Interviewer: A glutamine on one helix of the target, the Prevent-host-death protein from Moraxella, meets all three VH loops of our starting antibody Fv.

The target is: MKQASTQKLTLQDYAPKHYIELSELEENFDYWMEVVEKDVIAIIKDGEPKFCMVPEFIYAQMTAYTSLDD

The starting Fv is: VH: QVQLVQSGAEVKKPGASVKVSCKGSGYTFTYYNMHWVRQAPGQRLEWIGEIFPIFDMTKYNQKFKGRVTLTVDISASTAYMELSSLRSEDTAVYYCARNEVLEGLYFFDIWGQGTLVTVSS VL: DVVMTQSPLSLPVTPGEPASISCRSSQSLLDSDGKNRLNWYLQKPGQSPQLLIYGASNRASGVPDRFSGSGSGTDFTLKISRVEAEDVGVYYCMQHLKAPITFGQGTKVEIK

Predicted structure:
């Protein structure tokens, strides 16, 4: 059972389900736009993580949750 | 249509527990955080806590520390609030409320109909 | 806790007349993004609360334009330009900046 928490969480706490090269995103853009509606996608360039694409609802609700200062 | 439908009224004795359900319909349940708020007779609204369903993360009003547990059943699109060690001052209408975010602003856009919990000996 | 104080607590009005409700917070509700975490709700007799105003000044969907909110920081105002019979109920301000989320005492608006 997860303890009730006042900790400030970041997006790093929510591991991506998909790790893809930037070229894969470029080549299959429409496909990955559908995937990101539900899943966090990490984008890698030359073997290095560059950024994540996150579902909008995760960003919105997490921002509201973490901004409520306790 | 988007709605939150709560379980029916409860009558409890001091020391007992109560578990109120809140079923969401007409929307994707896991996309919205759920808050719980109560209102004792003639009193102001009082926040109990919130739950972020897909991460099962909770935040509680410290006033209820150790007595309240918020849970969800994602497959049933239902949130639950359990309050234990009931006292007469816990007599109130208990509401669930969905948290909406629009342009970086936060608000409760949909409320359940309320559940009256009466604690009496 | 952030203390929310409303005035007046009781507001009898004549239909067609304006009404004004004050809400003050014990600390600033202006967040680091420049937005005020202050919302207004109306609880009509026998009903659940319903959203009127969010972020101090934004009308919720379906709320008539006779309702307006203003203020920033610690002082906020809800105005009804012309009160109608369906506007009766208890008005609450709510802060969404610090846990626990807190509400004002409520302002009961009724027709005299």
């Amino acid at each position: 059972m997860k303890q009730a928490s006042t900790q400030k969480l970041t997006l790093q706490d929510y591991a991506p389900k998909h790790y893809i090269e930037l070229s894969e995103l470029e080549e299959n853009f429409d496909y990955w736009m559908e995937v990101v509606e539900k899943d966090v996608i990490a984008i890698i360039k030359d073997g290095e993580p560059k950024f994540c694409m996150v579902p909008e609802f995760i960003y919105a609700q997490m921002t509201a949750y973490t901004s409520l200062d306790d | 249509q988007v709605q939150l439908v709560q379980s029916g009224a409860e009558v409890k004795k001091p020391g007992a527990s109560v578990k109120v359900s809140c079923k969401g319909s007409g929307y994707t349940f896991t996309y919205y955080n759920m808050h719980w708020v109560r209102q004792a007779p003639g009193q102001r609204l009082e926040w109990i806590g919130e739950i972020f369903p897909i991460f099962d993360m909770t935040k509680y009003n410290q006033k209820f520390k150790g007595r309240v547990t918020l849970t969800v059943d994602i497959s049933a699109s239902t949130a639950y609030m359990e309050l234990s060690s009931l006292r007469s001052e816990d007599t109130a209408v208990y509401y669930c409320a969905r948290n909406e975010v629009l342009e970086g602003l936060y608000f409760f856009d949909i409320w359940g109909q309320g559940t009256l919990v009466t604690v009496s000996s | 806790d952030v203390v929310m104080t409303q005035s007046p607590l009781s507001l009898p009005v004549t239909p067609g007349e304006p009404a004004s409700i004050s809400c003050r917070s014990s600390q600033s509700l202006l967040d680091s993004d420049g937005k005020n975490r202050l919302n207004w709700y109306l609880q009509k007799p026998g009903q659940s609360p319903q959203l009127l105003i969010y972020g101090a000044s934004n009308r919720a969907s379906g709320v008539p334009d006779r309702f307006s909110g203003s203020g920033s920081g610690t002082d906020f105002t809800l105005k009804i330009s012309r009160v109608e019979a369906e506007d009766v109920g208890v008005y609450y301000c709510m802060q969404h900046l610090k846990a626990p989320i807190t509400f004002g005492q409520g302002t009961k608006v009724e027709i005299k």

How does it sit?

Designer: That glutamine is Gln61. Numbering is sequential along each chain; binder residues carry VH or VL, and unlabelled residues are the target's. VH covers Phe57 through Ser67, while VL meets the tail, Leu68 to Asp70. Every structure and effect on binding here is a computational prediction, not a measurement.

Interviewer: Is binding preserved in the VH p.Val101Ile + VL p.Lys98Tyr mutant?

Designer: No, predicted binding is greatly reduced. VH Val101 originally rests on Ala60 and Gln61, and VL Lys98 forms a salt bridge with Asp69. Extra bulk or lost charge could be responsible, but the mutant has no reliable pose to inspect. The start remains the running best.

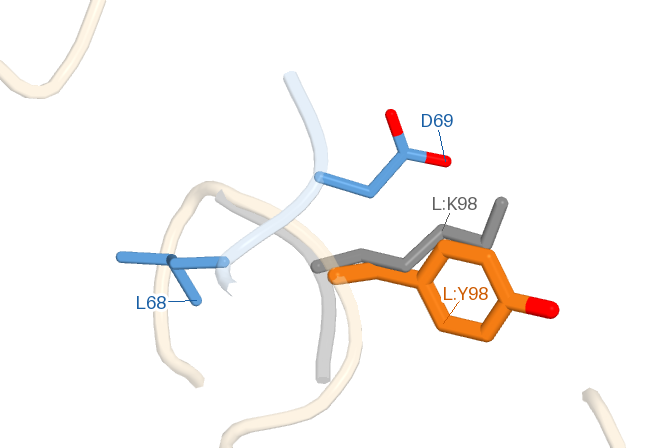
VL p.Lys98Tyr overlaid on the earlier pose, with the old side chain gray, the new one orange, and target Leu68 and Asp69 blue. The close-ups each come from a single predicted structure, whose polar contacts are dashed; only those that persist from model to model count as bonds in the text.

Interviewer: Is VH p.Thr30Glu + VH p.Met57Leu bad news for binding?

Designer: No, the prediction is good news, and this becomes the running best. VH Leu57 keeps Leu9 and Tyr65 but trades Met62 for Gln7. Nearby, VH Thr58 moves its backbone hydrogen bond from Ser5 to Gln7, and VH Phe55 gains Asp13. VH Glu30, like the threonine, only grazes Phe57. Leucine may seat the target's N-terminal stretch better, though neither substitution is tested alone.

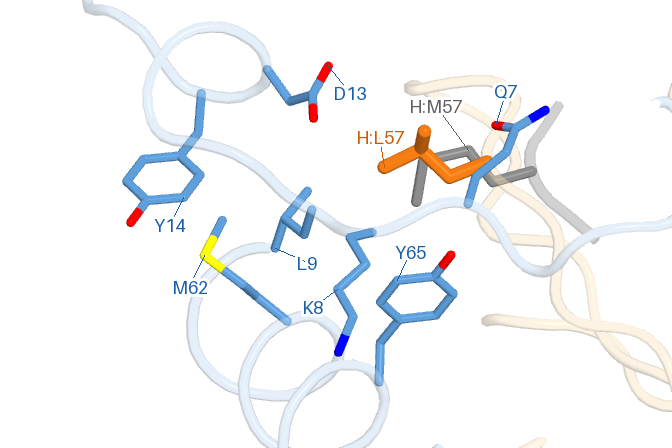
VH p.Met57Leu with target Gln7, Leu9, Met62 and Tyr65.

Interviewer: Is VH p.Asn99Leu + VH p.Tyr106Ala + VL p.His96Asn worth synthesizing for tighter binding?

Designer: Likely yes: predicted binding improves, and all three carry forward. VH Leu99 keeps the backbone hydrogen bond to Gln61 but loses the side-chain one. VH Ala106 only brushes Ala64, whereas tyrosine lay against Thr63, Ala64 and Ser67 and hydrogen-bonded to the last. VL residue 96 skims Leu68 either way. The gains lie elsewhere: VH Glu30 meets Tyr14 and forms a salt bridge with Lys17, and VH Tyr31 bonds to Ala15's backbone. Together, the substitutions may let the interface resettle.

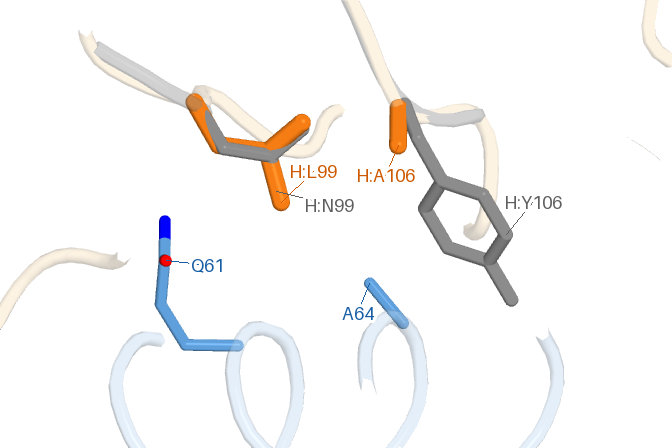
VH p.Tyr106Ala + VH p.Asn99Leu with target Gln61 and Ala64, the old binder overlaid on the new pose.

Interviewer: Does binding survive VH p.Leu99Ile?

Designer: It is predicted to fall sharply. The backbone bond to Gln61 stays and VH Phe52 gains Tyr65, but VH Ile54 loses Ile58, VH Asp56 loses Gln12, and VH Leu57 loses Leu9. Branching next to the backbone may disturb the neighboring loops, so leucine stays.

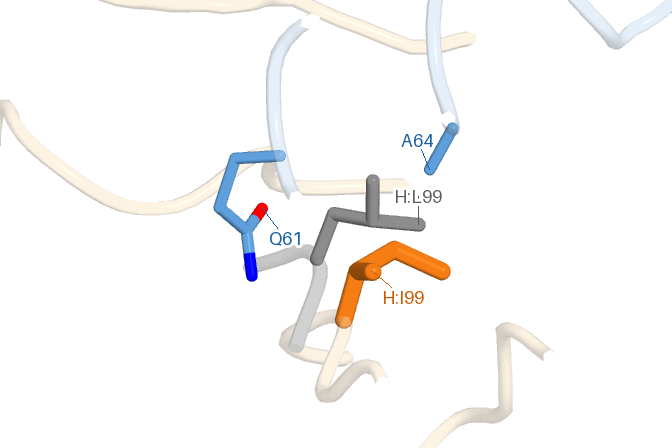
VH p.Leu99Ile with target Gln61 and Ala64.

Interviewer: Is VH p.Tyr32Phe + VH p.Phe55Thr + VH p.Leu57Tyr bad news?

Designer: Yes, very bad for predicted binding, and no dependable pose emerges. In the running best, VH Tyr32 touches Phe57 and Gln61, VH Phe55 covers Leu9 through Leu11 and Met62, and VH Leu57 fits against Gln7, Leu9 and Tyr65. Threonine may cover too little hydrophobic surface, or tyrosine may crowd its spot.

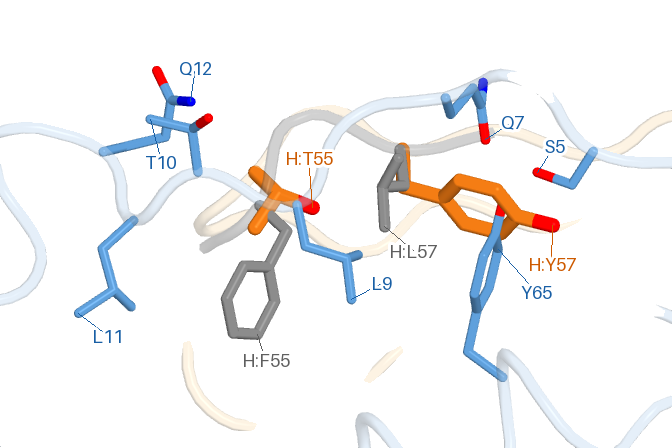
VH p.Phe55Thr + VH p.Leu57Tyr overlaid on the earlier pose, with target Gln7, Leu9, Leu11 and Tyr65.

Interviewer: Would VH p.Leu99Thr + VH p.Val101Gln be worth making?

Designer: No, it is expected to bind far worse and cannot be placed with confidence. The original pair supplies a backbone bond to Gln61 and packing against Ala60 and Gln61. Polar replacements may be costly to bury there, and threonine shares isoleucine's early branching.

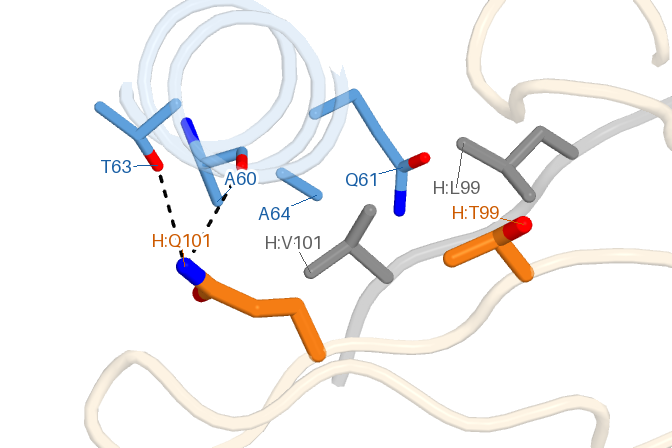
VH p.Val101Gln + VH p.Leu99Thr with target Ala60, Gln61, Thr63 and Ala64.

Interviewer: Is binding preserved with VH p.Asp56Lys?

Designer: No, modelled binding is much weaker. The aspartate lies against Gln12, while lysine finds no lasting partner. VH Glu30 loses Tyr14 and VH Tyr31 loses Ala15, although VH Tyr31 gains a bond to Asp39 and VH Phe55 reaches Tyr14. Greater length or reversed charge may unsettle this target loop.

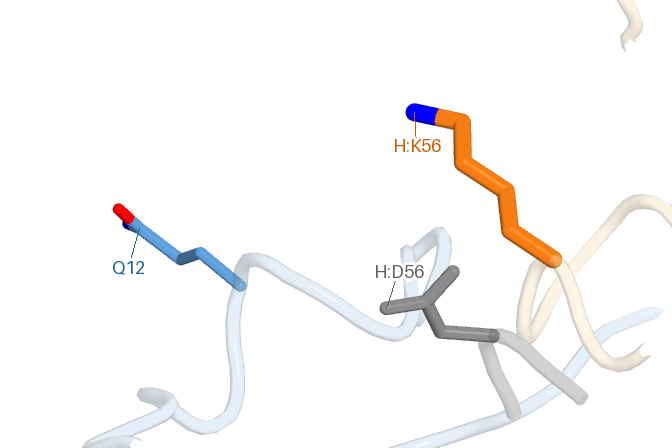
VH p.Asp56Lys with target Gln12.

Interviewer: Does VH p.Phe55Asn + VH p.Lys59His + VH p.Val101Met spell trouble?

Designer: Yes, predicted binding drops steeply, leaving the pose uncertain. The mutant removes the ring against Leu9, Leu11 and Met62, the lysine that bonds to the backbones of Tyr65 and Leu68, and the compact valine beside Ala60. Histidine probably lacks lysine's reach, but any of the three could matter.

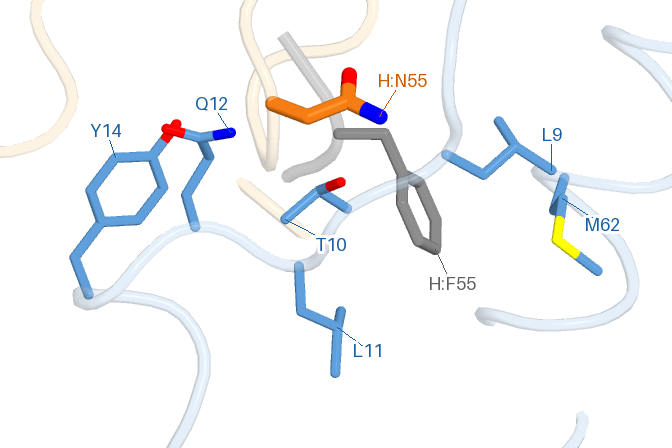
VH p.Phe55Asn overlaid on the earlier pose, with target Leu9, Thr10, Leu11 and Met62.

Interviewer: For tighter binding, should I synthesize VH p.Tyr31Phe + VH p.Val101Ile?

Designer: No, computed binding is far worse, with no trustworthy pose. VH Tyr31 nestles among Lys17, Asp39, Phe57 and Ile58 and hydrogen-bonds to the backbones of Ala15 and Val40. Phenylalanine lacks the hydroxyl for such bonds, and isoleucine may crowd Ala60 and Gln61. Their effects cannot be separated.

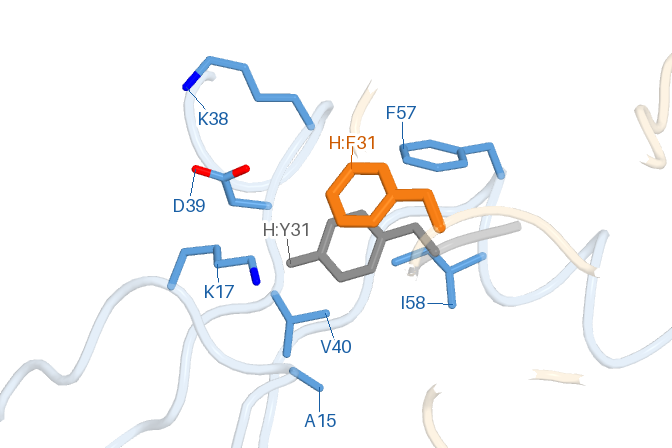
VH p.Tyr31Phe overlaid on the earlier pose, with target Ala15, Lys17, Asp39, Val40 and Phe57.

Interviewer: Does VH p.Leu102Pro preserve binding?

Designer: It preserves and improves it in the prediction, giving a new running best. Neither side chain makes steady contact with the target, but neighboring VH Val101 now also reaches Ala64. Proline restricts the backbone, so it may hold CDR-H3 in a shape that suits the helix.

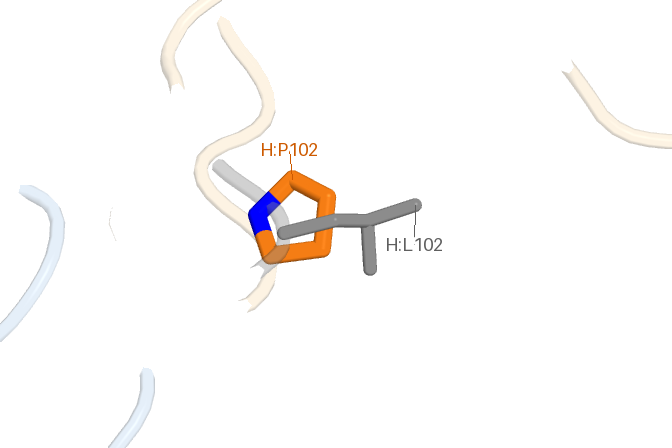
VH p.Leu102Pro, with no target residue close enough to draw.

Interviewer: Is VH p.Tyr32Gln bad news for the binder?

Designer: Yes, the predicted loss is large. Glutamine keeps Gln61 but gives up Phe57, suggesting that contact between the aromatic rings matters. The target's tail also loses contacts: VH Trp47 leaves Leu68, and VL Leu97 drops its backbone bond with Asp69.

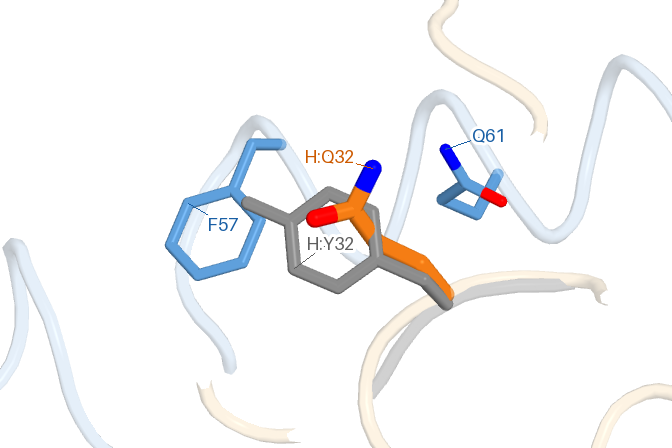
VH p.Tyr32Gln with target Phe57 and Gln61.

Interviewer: Is VH p.Ile54Leu + VH p.Thr58Lys + VH p.Glu100Gln worth synthesizing?

Designer: No, it is predicted to bind much more weakly. VH Ile54 contacts Leu11, Tyr14, Ala15 and Ile58 and pairs backbones with Gln12; leucine retains only Ala15. VH residue 58 still bonds to Tyr65, and VH residue 100 still grazes Gln61, while VH Tyr31 swaps its Val40 bond for one to Asp39. Isoleucine's shape looks important, though it is not isolated here.

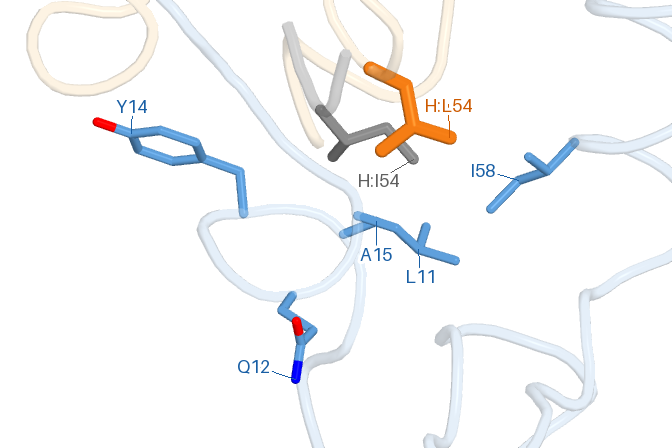
VH p.Ile54Leu with target Leu11, Gln12, Tyr14, Ala15 and Ile58.

Interviewer: Does binding hold with VH p.Ile54Val + VH p.Asp56Glu + VH p.Thr58Ser?

Designer: No, modelled binding falls heavily, and the pose shifts. VH Val54 sits against Phe57 instead, VH Glu56 leaves Gln12 and scarcely reaches Lys2, and VH Ser58 keeps the Tyr65 bond. The VH Glu30 salt bridge and the VH Tyr31 bond to Ala15 disappear. Even conservative size changes seem to upset this loop's fit.

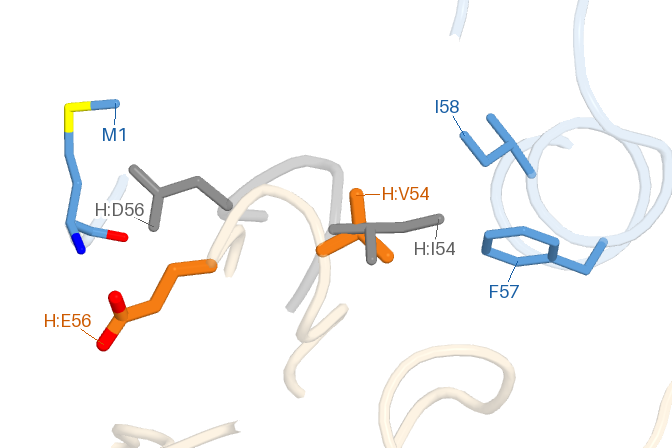
VH p.Ile54Val + VH p.Asp56Glu with target Met1, Phe57 and Ile58, the old binder overlaid on the new pose.

Interviewer: Would VH p.Glu30Leu + VH p.Leu57Met + VL p.Lys98Gln be bad news?

Designer: Yes, expected binding is far weaker. VH Leu30 touches Ala15 instead of Tyr14 and cannot form the Lys17 salt bridge. VH Met57 keeps Tyr65 but exchanges Gln7 and Leu9 for Ala4. VL Gln98 leaves Asp69 and merely brushes Leu68. Lost charge pairing and looser packing may both contribute.

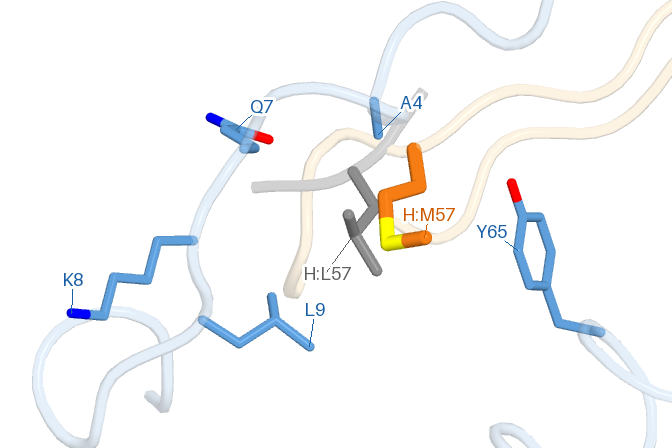
VH p.Leu57Met with target Ala4, Gln7, Leu9 and Tyr65.

Interviewer: Does VH p.Glu30Leu + VH p.Leu57Ala merit synthesis?

Designer: No, predicted binding is much poorer. The Lys17 salt bridge goes, and the short VH Ala57 reaches only Tyr65. Backbone bonds from VH Pro53 to Tyr14 and VH Ile54 to Gln12 also vanish, suggesting that the pair loosens the hold on the target's N-terminal loop.

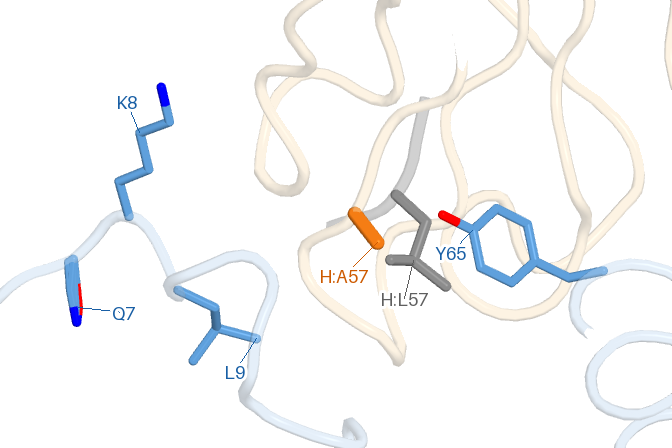
VH p.Leu57Ala with target Gln7, Lys8, Leu9 and Tyr65.

Interviewer: Is binding retained with VH p.Asn33Glu + VH p.Val101Thr?

Designer: No, computed binding is greatly reduced, without a convincing pose. VH Asn33 hydrogen-bonds to both backbone and side chain of Gln61, and glutamate is longer and lacks its donor group. Threonine resembles valine in shape but brings a hydroxyl toward nonpolar Ala60 and Ala64. Either mismatch could be responsible.

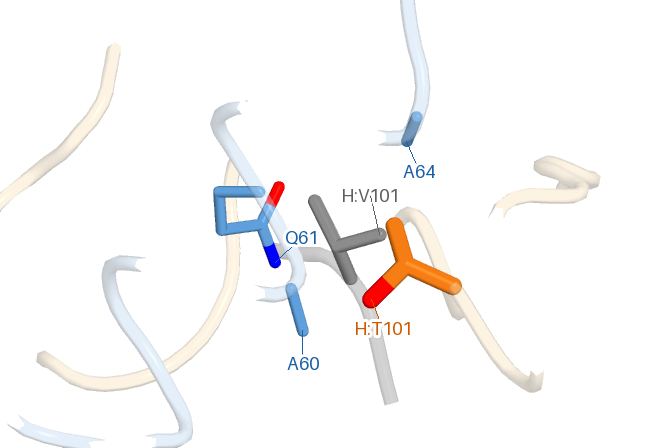
VH p.Val101Thr with target Ala60, Gln61 and Ala64.

Interviewer: Is VH p.Leu57Met + VL p.Lys98Gly bad news?

Designer: Yes, it brings a severe predicted loss, and the new contacts are too uncertain to read. Methionine may fit Gln7 and Leu9 less well than leucine, while glycine removes the side chain against Asp69 and may make CDR-L3 floppier.

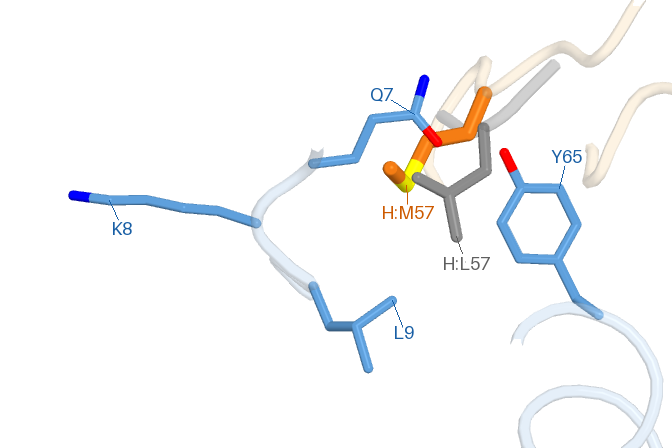
VH p.Leu57Met overlaid on the earlier pose, with target Gln7, Lys8, Leu9 and Tyr65.

Interviewer: Is VH p.Pro53His worth making for tighter binding?

Designer: No, it is expected to bind far worse. Proline's backbone bonds to Tyr14, whereas histidine has no steady partner. VH Glu30 loses Tyr14 and Lys17, and VH Tyr31 loses its Ala15 bond, despite gains along the helix, such as VH Phe52 against Tyr65. Proline probably shapes CDR-H2 for the target's loop.

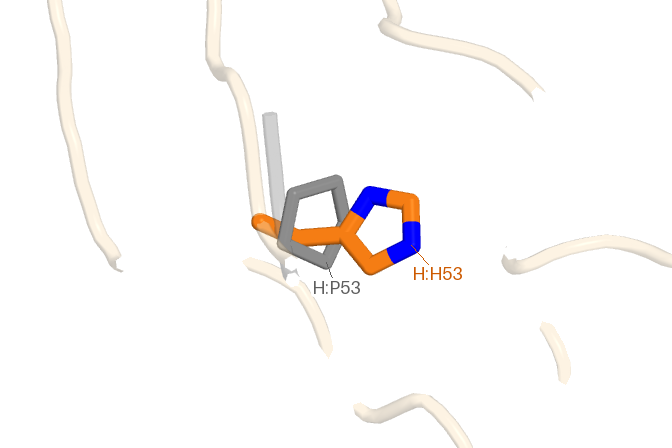
VH p.Pro53His, the old binder overlaid on the new pose, with no target residue close enough to draw.

Interviewer: Which design is best overall?

Designer: The one carrying VH p.Thr30Glu + VH p.Met57Leu + VH p.Asn99Leu + VH p.Leu102Pro + VH p.Tyr106Ala + VL p.His96Asn. It is predicted to bind far better than the start, with a confidently modelled interface.

Its sequence is: VH: QVQLVQSGAEVKKPGASVKVSCKGSGYTFEYYNMHWVRQAPGQRLEWIGEIFPIFDLTKYNQKFKGRVTLTVDISASTAYMELSSLRSEDTAVYYCARLEVPEGLAFFDIWGQGTLVTVSS VL: DVVMTQSPLSLPVTPGEPASISCRSSQSLLDSDGKNRLNWYLQKPGQSPQLLIYGASNRASGVPDRFSGSGSGTDFTLKISRVEAEDVGVYYCMQNLKAPITFGQGTKVEIK

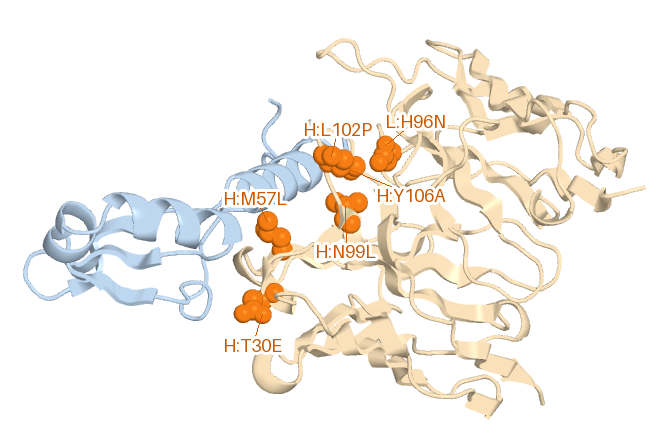
The whole final complex, target pale blue and binder pale orange, with side chains that differ from the start as orange spheres.

Interviewer: What does this target want from a binder?

Designer: The predictions favor holding three regions at once. For the loop from Gln7 to Lys17, they favor an acidic VH Glu30 facing Lys17, VH Tyr31 with both ring and hydroxyl, a short VH Asp56, and closely fitted hydrophobic side chains at VH Ile54, VH Phe55 and VH Leu57.

On the helix, they favor aromatic VH Tyr32 against Phe57, the amide of VH Asn33 at Gln61, leucine over isoleucine at VH 99, and small, nonpolar VH Val101. Every mutant replacing that valine fares far worse, though always alongside other substitutions. VH Pro53 and VH Pro102 appear to supply loop shape.

At the tail, the favored design surrounds Leu68 with VH Trp47 and VL Ile101, bonds to Asp69 through the backbones of VL Leu97 and VL Ala99, and sets VL Lys98 and VH Lys59 beside the two terminal aspartates.

The predictions argue against lysine at VH 56, against polar replacements for these rings and hydrophobic side chains, and against assuming that a chemically similar residue will fit.